# Tuning a minibinder against a PRC-barrel protein

The starting design is a 64-residue minibinder with three helices and a short strand near its C-terminus, docked on a PRC-barrel domain-containing protein from a Candidatus Saccharibacteria bacterium. All structures and binding effects here are computed predictions, not measurements.

Target: MLAMHKSFEGMPIMSLQSGGKLGELATPIIDPRKLQIVAYYAEGPRIHEVSVLHTSDIREVGPLGIIVNDADEIMVADDGLVRLKEVLDFNFTLIGKQVVDDQKKKLGKVIDYTIETDGFTIQKLHVSQSIMKNVMTSSLIIGRAQVVQVTDKEIVVRSAAVPETTGLGQLVNPFRRSKGSLAPE

Starting design: MSSLLIILKFNPYYLKYKEGSIDESELYEKYKKFAKKYGIDPNGFKEFIDKIKSRQKKGKYAKF

A model of the two together, with the target as the first chain:
């Protein structure tokens, strides 16, 4: 199933064992080597230490929130953080990341992305050249297959004239980039 | 508590700052509460952030 990253912000974590809410999803922990969310930080009134939920422990994404077996899946920080240290040392954020094509043309910054919830892999990047503070702007939708490199500073994608299909409301076809299509300063 | 573990516990606030979800003033307020909780210098915000930046892996992470 594909879902927008922003739909997971604050999403309830629900227990099969108790039927109750354990907390809420917070910041994702992204492995940039795989473009995959490996865990989420978990927050809530009953969570007193920094805690994580591994995405492999998510049983289902449902209408009430994400479903886990029980409270034990929310790991108390010290052991959970040490196990994730290799990934955490990337300090990787996808929102706000600069996107360039393989001709070094700047395409904008990531403003949202889609997640395949079977493996929590990142599938499509929503990229905008405008600051997303106040007004809806047109955006590029860049599929995972167009990504050729990820670095600490930027995501490099293929220069391709491949139409991006988003289901509904394709406002622009911006994937066609060539030298001189936008005259940079 | 080790300096590594302290940095890892601060990580979610730092990531929100990097993505623009909170600004530097909000990050500093999180740092002050964090410093009090873990007994580190409340005036050491800049040094603490520089330490996080210095530990970040640089360069190419993946080629597809």
């Amino acid at each position: 199933m594909l879902a927008m990253h922003k739909s997971f912000e604050g999403m309830p974590i629900m227990s099969l064992q108790s039927g109750g809410k354990l907390g809420e999803l917070a910041t994702p922990i992204i492995d940039p080597r795989k473009l995959q969310i490996v865990a989420y930080y978990a927050e809530g009134p009953r969570i007193h230490e920094v805690s994580v939920l591994h995405t492999s422990d998510i049983r289902e994404v449902g209408p009430l929130g994400i479903i886990v077996n029980d409270a034990d899946e929310i790991m108390v920080a010290d052991d959970g953080l040490v196990r994730l240290k290799e990934v955490l040392d990337f300090n990787f954020t996808l929102i706000g990341k600069q996107v360039v094509d393989d001709q070094k043309k700047k395409l904008g910054k990531v403003i949202d992305y889609t997640i395949e919830t079977d493996g929590f892999t990142i599938q499509k990047l929503h990229v905008s050249q405008s600051i997303m503070k106040n007004v809806m702007t047109s955006s590029l939708i860049i599929g995972r297959a167009q990504v050729v490199q990820v670095t600490d500073k930027e995501i490099v994608v293929r220069s391709a004239a491949v139409p991006e299909t988003t289901g509904l409301g394709q406002l622009v076809n911006p994937f066609r980039r060539s030298k001189g299509s936008l005259a940079p300063e | 508590m080790s300096s590594l573990l302290i940095i890892l516990k601060f990580n979610p606030y730092y990531l929100k700052y990097k993505e623009g979800s909170i600004d530097e003033s909000e990050l500093y307020e999180k740092y002050k509460k964090f410093a009090k909780k873990y007994g580190i210098d409340p005036n050491g915000f800049k040094e603490f952030i520089d330490k996080i930046k210095s530990r970040q892996k640089k360069g190419k992470y993946a080629k597809f």

The binder's first helix lies across target Tyr41, Leu81, Leu88 and Asn91, with acidic Glu43, Glu49 and Asp78 alongside. Its tail pairs backbone to backbone with target Val148, Val150 and Asp152.

Each design modifies the best design so far and is compared with it. Substituted residues are always the binder's, and the partners they contact are the target's.

## 1. K9H and I52L

Lys9, in the first helix, forms salt bridges with Glu49 and Asp78 and rests on Val50. Ile52, in the third, only grazes Asn91. The pair scores below the start. Leu52 remains peripheral, while His9 keeps Val50 and hydrogen-bonds to Asp78 but loses both salt bridges. A mostly neutral histidine probably suits this acidic patch less well.

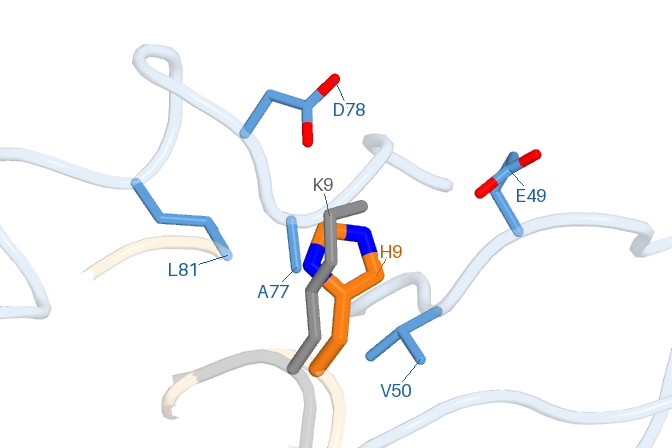
K9H beside target Glu49, Val50 and Asp78, with the old side chain gray, the new one orange and target residues blue. In every panel, a dashed line is a polar contact in that particular model; a bond that most other predictions lack is treated as absent in the text.

## 2. L5K

Leu5, early in the first helix, lies against Asp78. With lysine there, computed binding is essentially unchanged. Lys5 just brushes Asp78 and Val82, forming no salt bridge. The start stays in place.

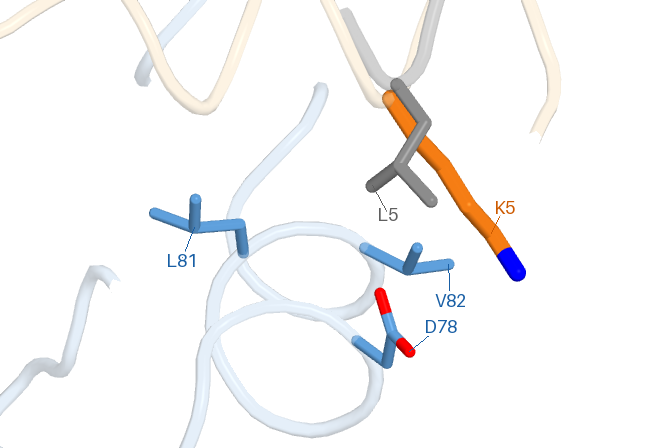
L5K near target Asp78, Leu81 and Val82.

## 3. L15Y and K63L

Leu15, in the first helix, contacts Thr27, Asn91 and Thr93, while Lys63, in the strand, skims Val148 and Gln149. This design ranks lower. Tyr15 keeps its neighbors and adds a hydrogen bond to Asn91, and Leu63 hardly reaches the target, so the contacts leave the drop unexplained.

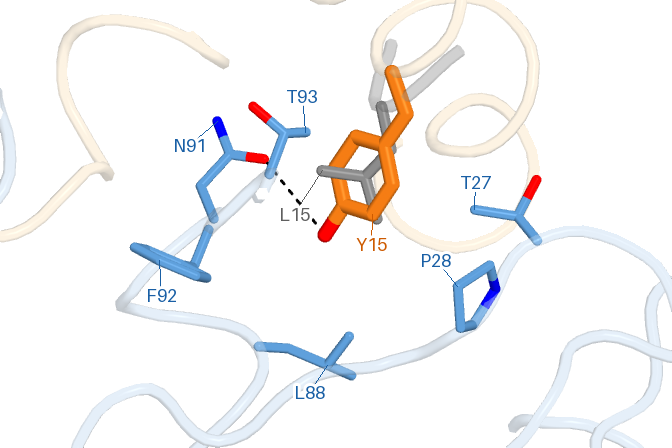
L15Y among target Thr27, Asn91 and Thr93.

## 4. L15M and K37L

Leu15 changes again, along with second-helix Lys37, which forms a salt bridge with Glu49. Together they are expected to hurt. Met15 loses Asn91, and Leu37 has no lasting partner. The links from binder Lys16 to Glu43 and binder Tyr38 to Glu49 also vanish, so weaker pairing with the target's acids may be responsible.

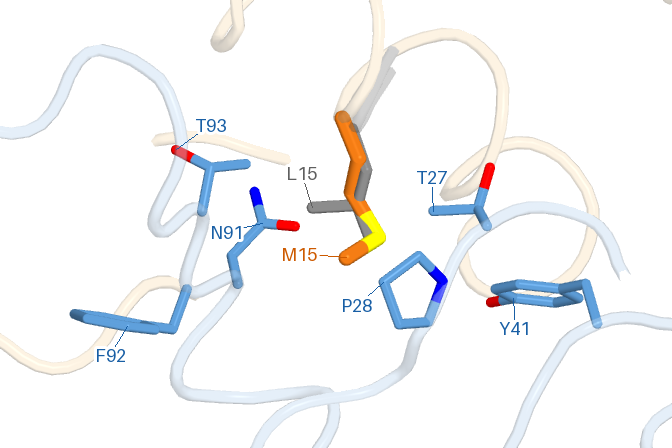
L15M beside target Thr27, Asn91 and Thr93.

## 5. P12K and Y61F

Pro12, midway along the first helix, sits on Tyr41. Tyr61, in the strand, lies among Pro32, Phe90, Phe92 and Val150 to Asp152. Computed binding goes up, and both substitutions carry forward.

Lys12 retains Tyr41 and adds a salt bridge with Glu43 and a hydrogen bond to Thr27 involving backbone. Phe61 keeps most of tyrosine's contacts. The new polar links are a plausible explanation, and removing a proline may also steady the helix, but neither substitution is tested alone.

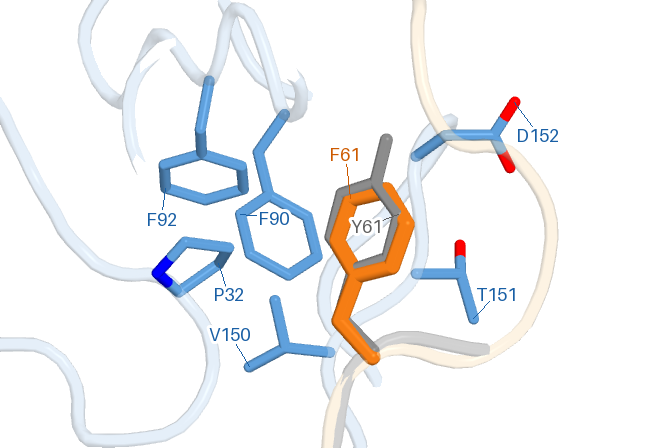
Y61F among target Pro32, Phe90, Phe92 and Val150.

## 6. L4H and F61Y

Leu4, near the N-terminus, leans on Lys85, and Phe61 sits against Pro32, Phe90 and Phe92. The design ranks about level and is not kept. His4 still meets Lys85, and Tyr61 recovers its packing with Val150. Unless the effects cancel, the hydroxyl at 61 matters little.

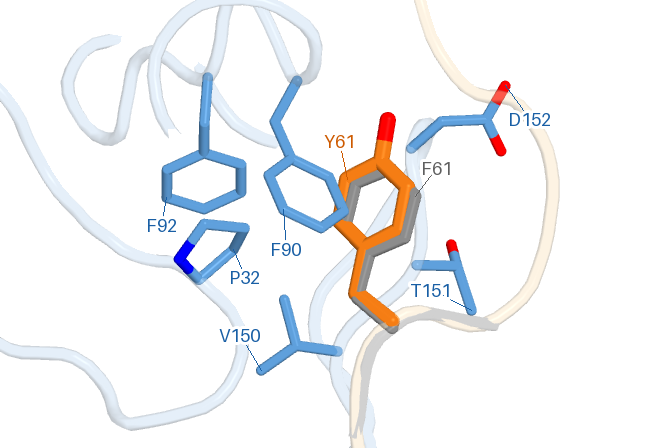
F61Y beside target Pro32, Phe90 and Val150.

## 7. L5F and F61Y

The same return to tyrosine now accompanies a change to Leu5, the neighbor of Asp78. The result scores below the best design so far. Phe5 reaches Val82 as well as Asp78, while binder Lys9 loses touch with Leu81. Given design 6, the bulky ring at 5 is the likelier cause.

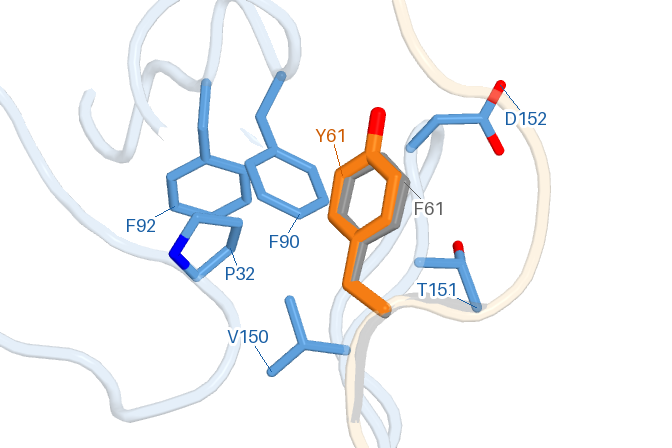
F61Y with target Phe90, Phe92 and Asp152.

## 8. Q56K and G59S

Both positions are in the loop before the strand, where Gln56 rests on Asn91 and Gly59 hydrogen-bonds through its backbone to Asp152. Computed binding goes down sharply. Lys56 shifts to Asp152, and Ser59 loses the hydrogen bonds. Glycine allows backbone angles that other residues resist, which this turn may need, though Lys56 could share the blame.

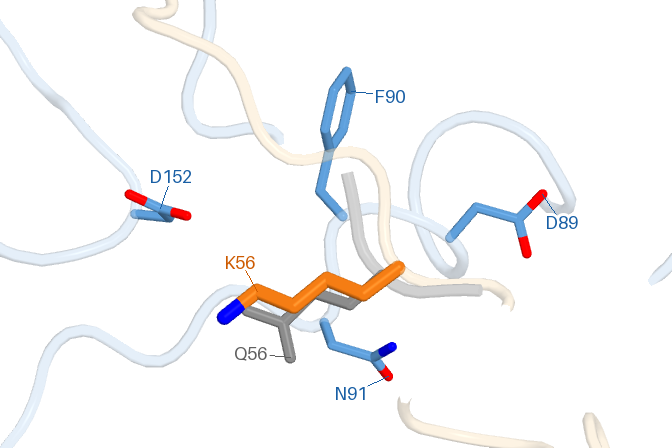
Q56K near target Asn91 and Asp152.

## 9. K58R

Lys58, in the same loop, lies against Asp152. Arginine is expected to make little difference and is not adopted. It keeps both the charge and the contact.

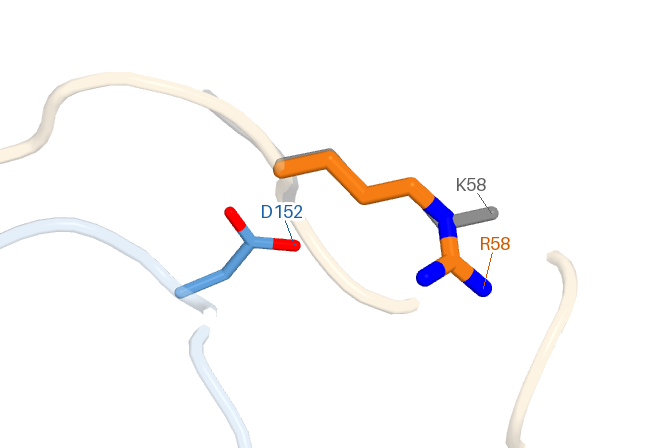
K58R next to target Asp152.

## 10. L8Y and F61V

Leu8, in the first helix, contacts Leu81 and Leu88 and has a backbone hydrogen bond to Tyr41. Phe61 occupies the site by Pro32, Phe90 and Phe92. This pair ranks higher and becomes the best design so far.

Tyr8 preserves leucine's contacts, extends to Lys85 and Asp89, and hydrogen-bonds to Asp89. A ring with a polar tip seems well matched to a hydrophobic patch with a charged rim. Val61 gives up Phe92 and Asp152 but packs against Val150, and valine generally favors strands. Either substitution could contribute.

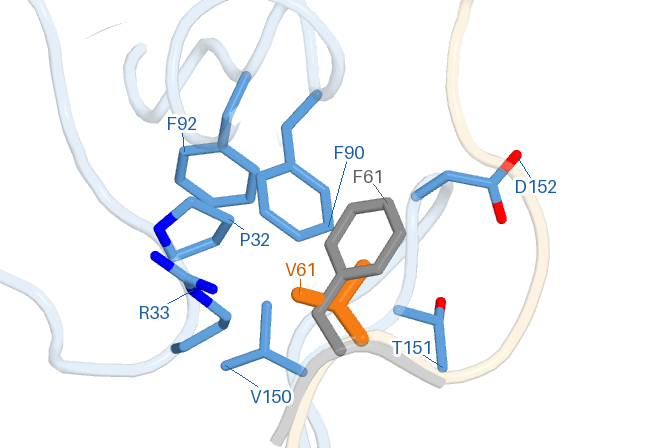
F61V among target Pro32, Phe90, Val150 and Thr151.

## 11. K12E

Lys12 touches Thr27 and Tyr41 and pairs with Glu43. Reversing its charge is expected to hurt badly. The binder no longer has a reliably predicted placement, probably because Glu12 would repel Glu43.

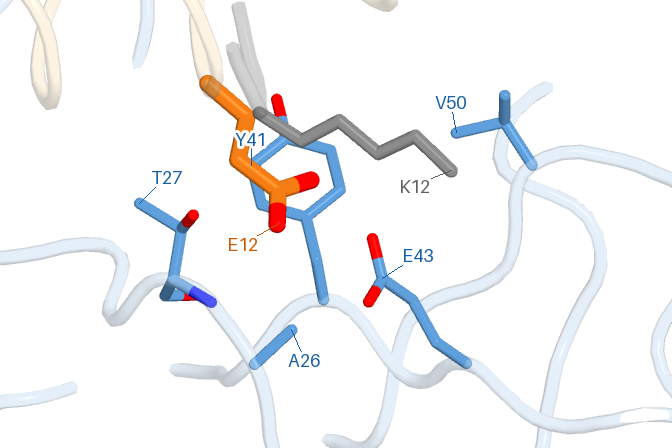
K12E laid onto the earlier design's pose, near target Thr27, Tyr41 and Glu43.

## 12. K63L

Lys63, which has only glancing contact with Val148 and Gln149, now changes alone. The design scores far below the best design so far, and its docking becomes uncertain. Such slight contacts don't explain this, but design 3 also declined with this substitution, so Tyr15 may not have been at fault there.

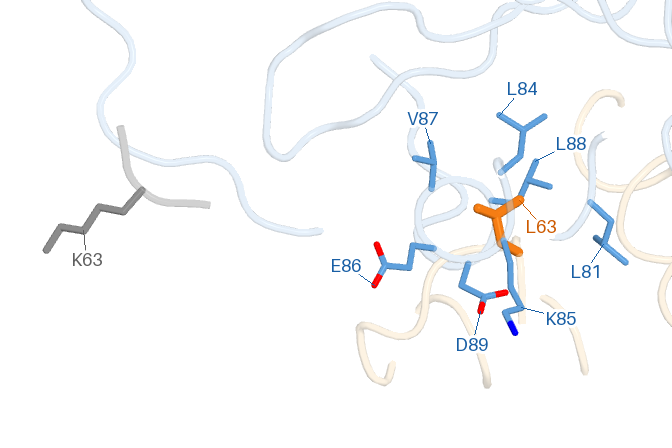
K63L laid onto the earlier design's pose, with target Lys85, Glu86 and Leu88.

## 13. L5V and Y13R

Leu5 rests on Asp78, while Tyr13, further along the helix, scarcely meets Glu43. The combination ranks much lower. Val5 keeps Asp78, and Arg13 finds no stable partner. With so little changing at the interface, the cause might lie in the binder's own fold, since valine is a poor helix former.

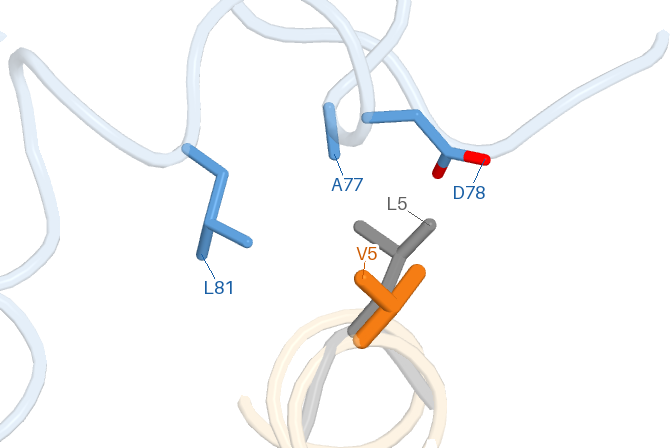
L5V by target Ala77, Asp78 and Leu81.

## 14. Y8L and V61Y

Tyr8 spans Leu81 to Asp89, and Val61 contacts Pro32, Phe90, Val150 and Thr151. Restoring both starting residues makes computed binding go down. Tyr61 regains Phe92 and Asp152, but Leu8 loses Asp89, and binder Lys12 loses its bond to Thr27. This supports the pair from design 10 without separating their effects.

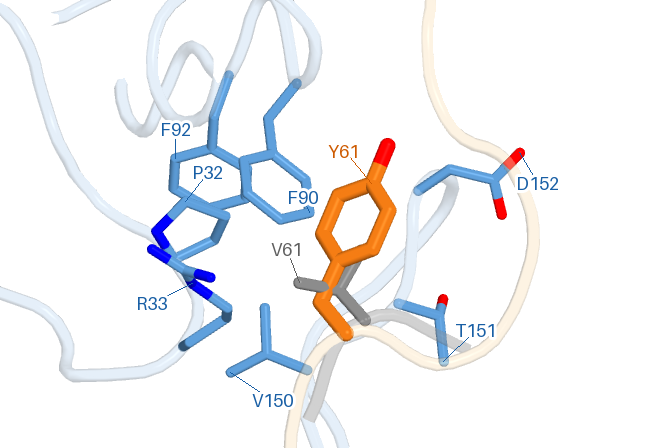
V61Y among target Pro32, Phe90, Phe92 and Asp152.

## 15. L5R

Leu5, still against Asp78, becomes arginine. The substitution is expected to hurt, even though Arg5 forms a salt bridge with Asp78. The contacts give no clear reason, but as with lysine in design 2, positive charge here brings no predicted gain.

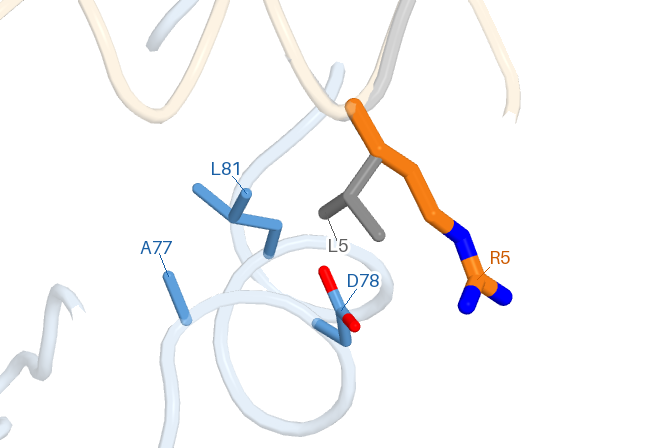
L5R beside target Asp78 and Leu81.

## 16. N11L

Asn11, in the first helix, hydrogen-bonds to Asn91. The leucine variant scores above the best design so far and replaces it. Leu11 trades that bond for packing against Leu88, while binder Ile52 gains a backbone hydrogen bond to Asn91. Covering more of the hydrophobic patch probably outweighs the lost bond.

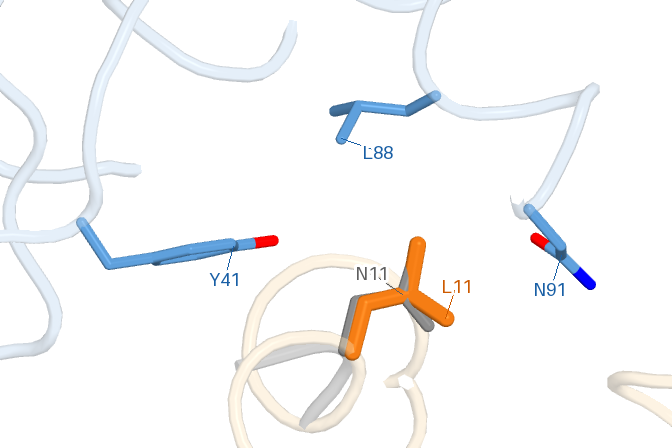
N11L near target Tyr41, Leu88 and Asn91.

## 17. L5I and Y8E

Leu5 now touches both Asp78 and Leu81, and Tyr8 covers Leu81 and Leu88 while bonding to Asp89. Computed binding goes down steeply, and no dependable pose emerges. Glu8 would put a negative charge on the leucines and close to Asp89, a likely cause, although Ile5 may contribute.

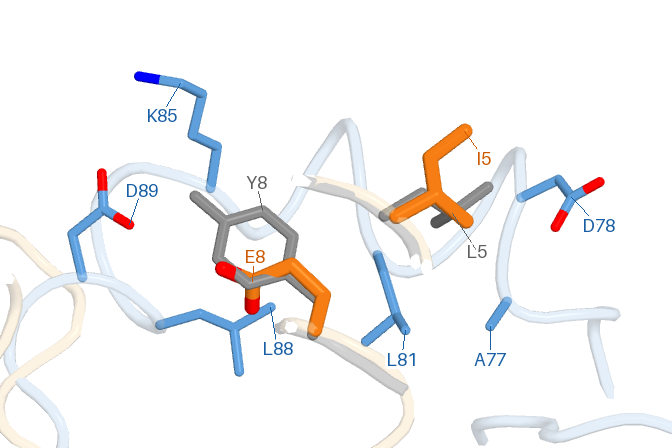
L5I and Y8E laid onto the earlier design's pose, near target Asp78, Leu81, Leu88 and Asp89.

## What the target wants

The best overall is design 16, which carries L8Y, N11L, P12K and Y61V. It ranks far higher than the start, with a confidently predicted interface.

Final design: MSSLLIIYKFLKYYLKYKEGSIDESELYEKYKKFAKKYGIDPNGFKEFIDKIKSRQKKGKVAKF

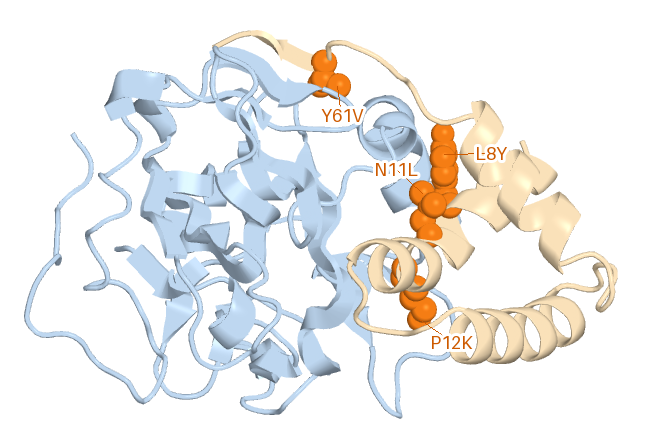
The final complex, with the target pale blue, the binder pale orange and side chains that differ from the start as orange spheres.

On the binder's first helix, the predictions favor covering target Leu81 and Leu88 with nonpolar side chains: leucine at 5 and 11, and tyrosine at 8, whose hydroxyl can reach Asp89. They favor lysine at 9 and 12, facing target Asp78 and Glu43. Nothing tried improves on binder Leu15 or Lys37, though both were changed only in pairs.

In the tail, they favor preserving the backbone pairing with target Val148, Val150 and Asp152, keeping binder Gln56 and Gly59 in the loop. Position 61 takes a hydrophobic side chain, and valine is enough alongside Tyr8.

The predictions argue against glutamate at binder position 12, and probably at 8. They also disfavor arginine at 5, where a new salt bridge does not pay off, and leucine in place of Lys63, despite how little that lysine touches the target.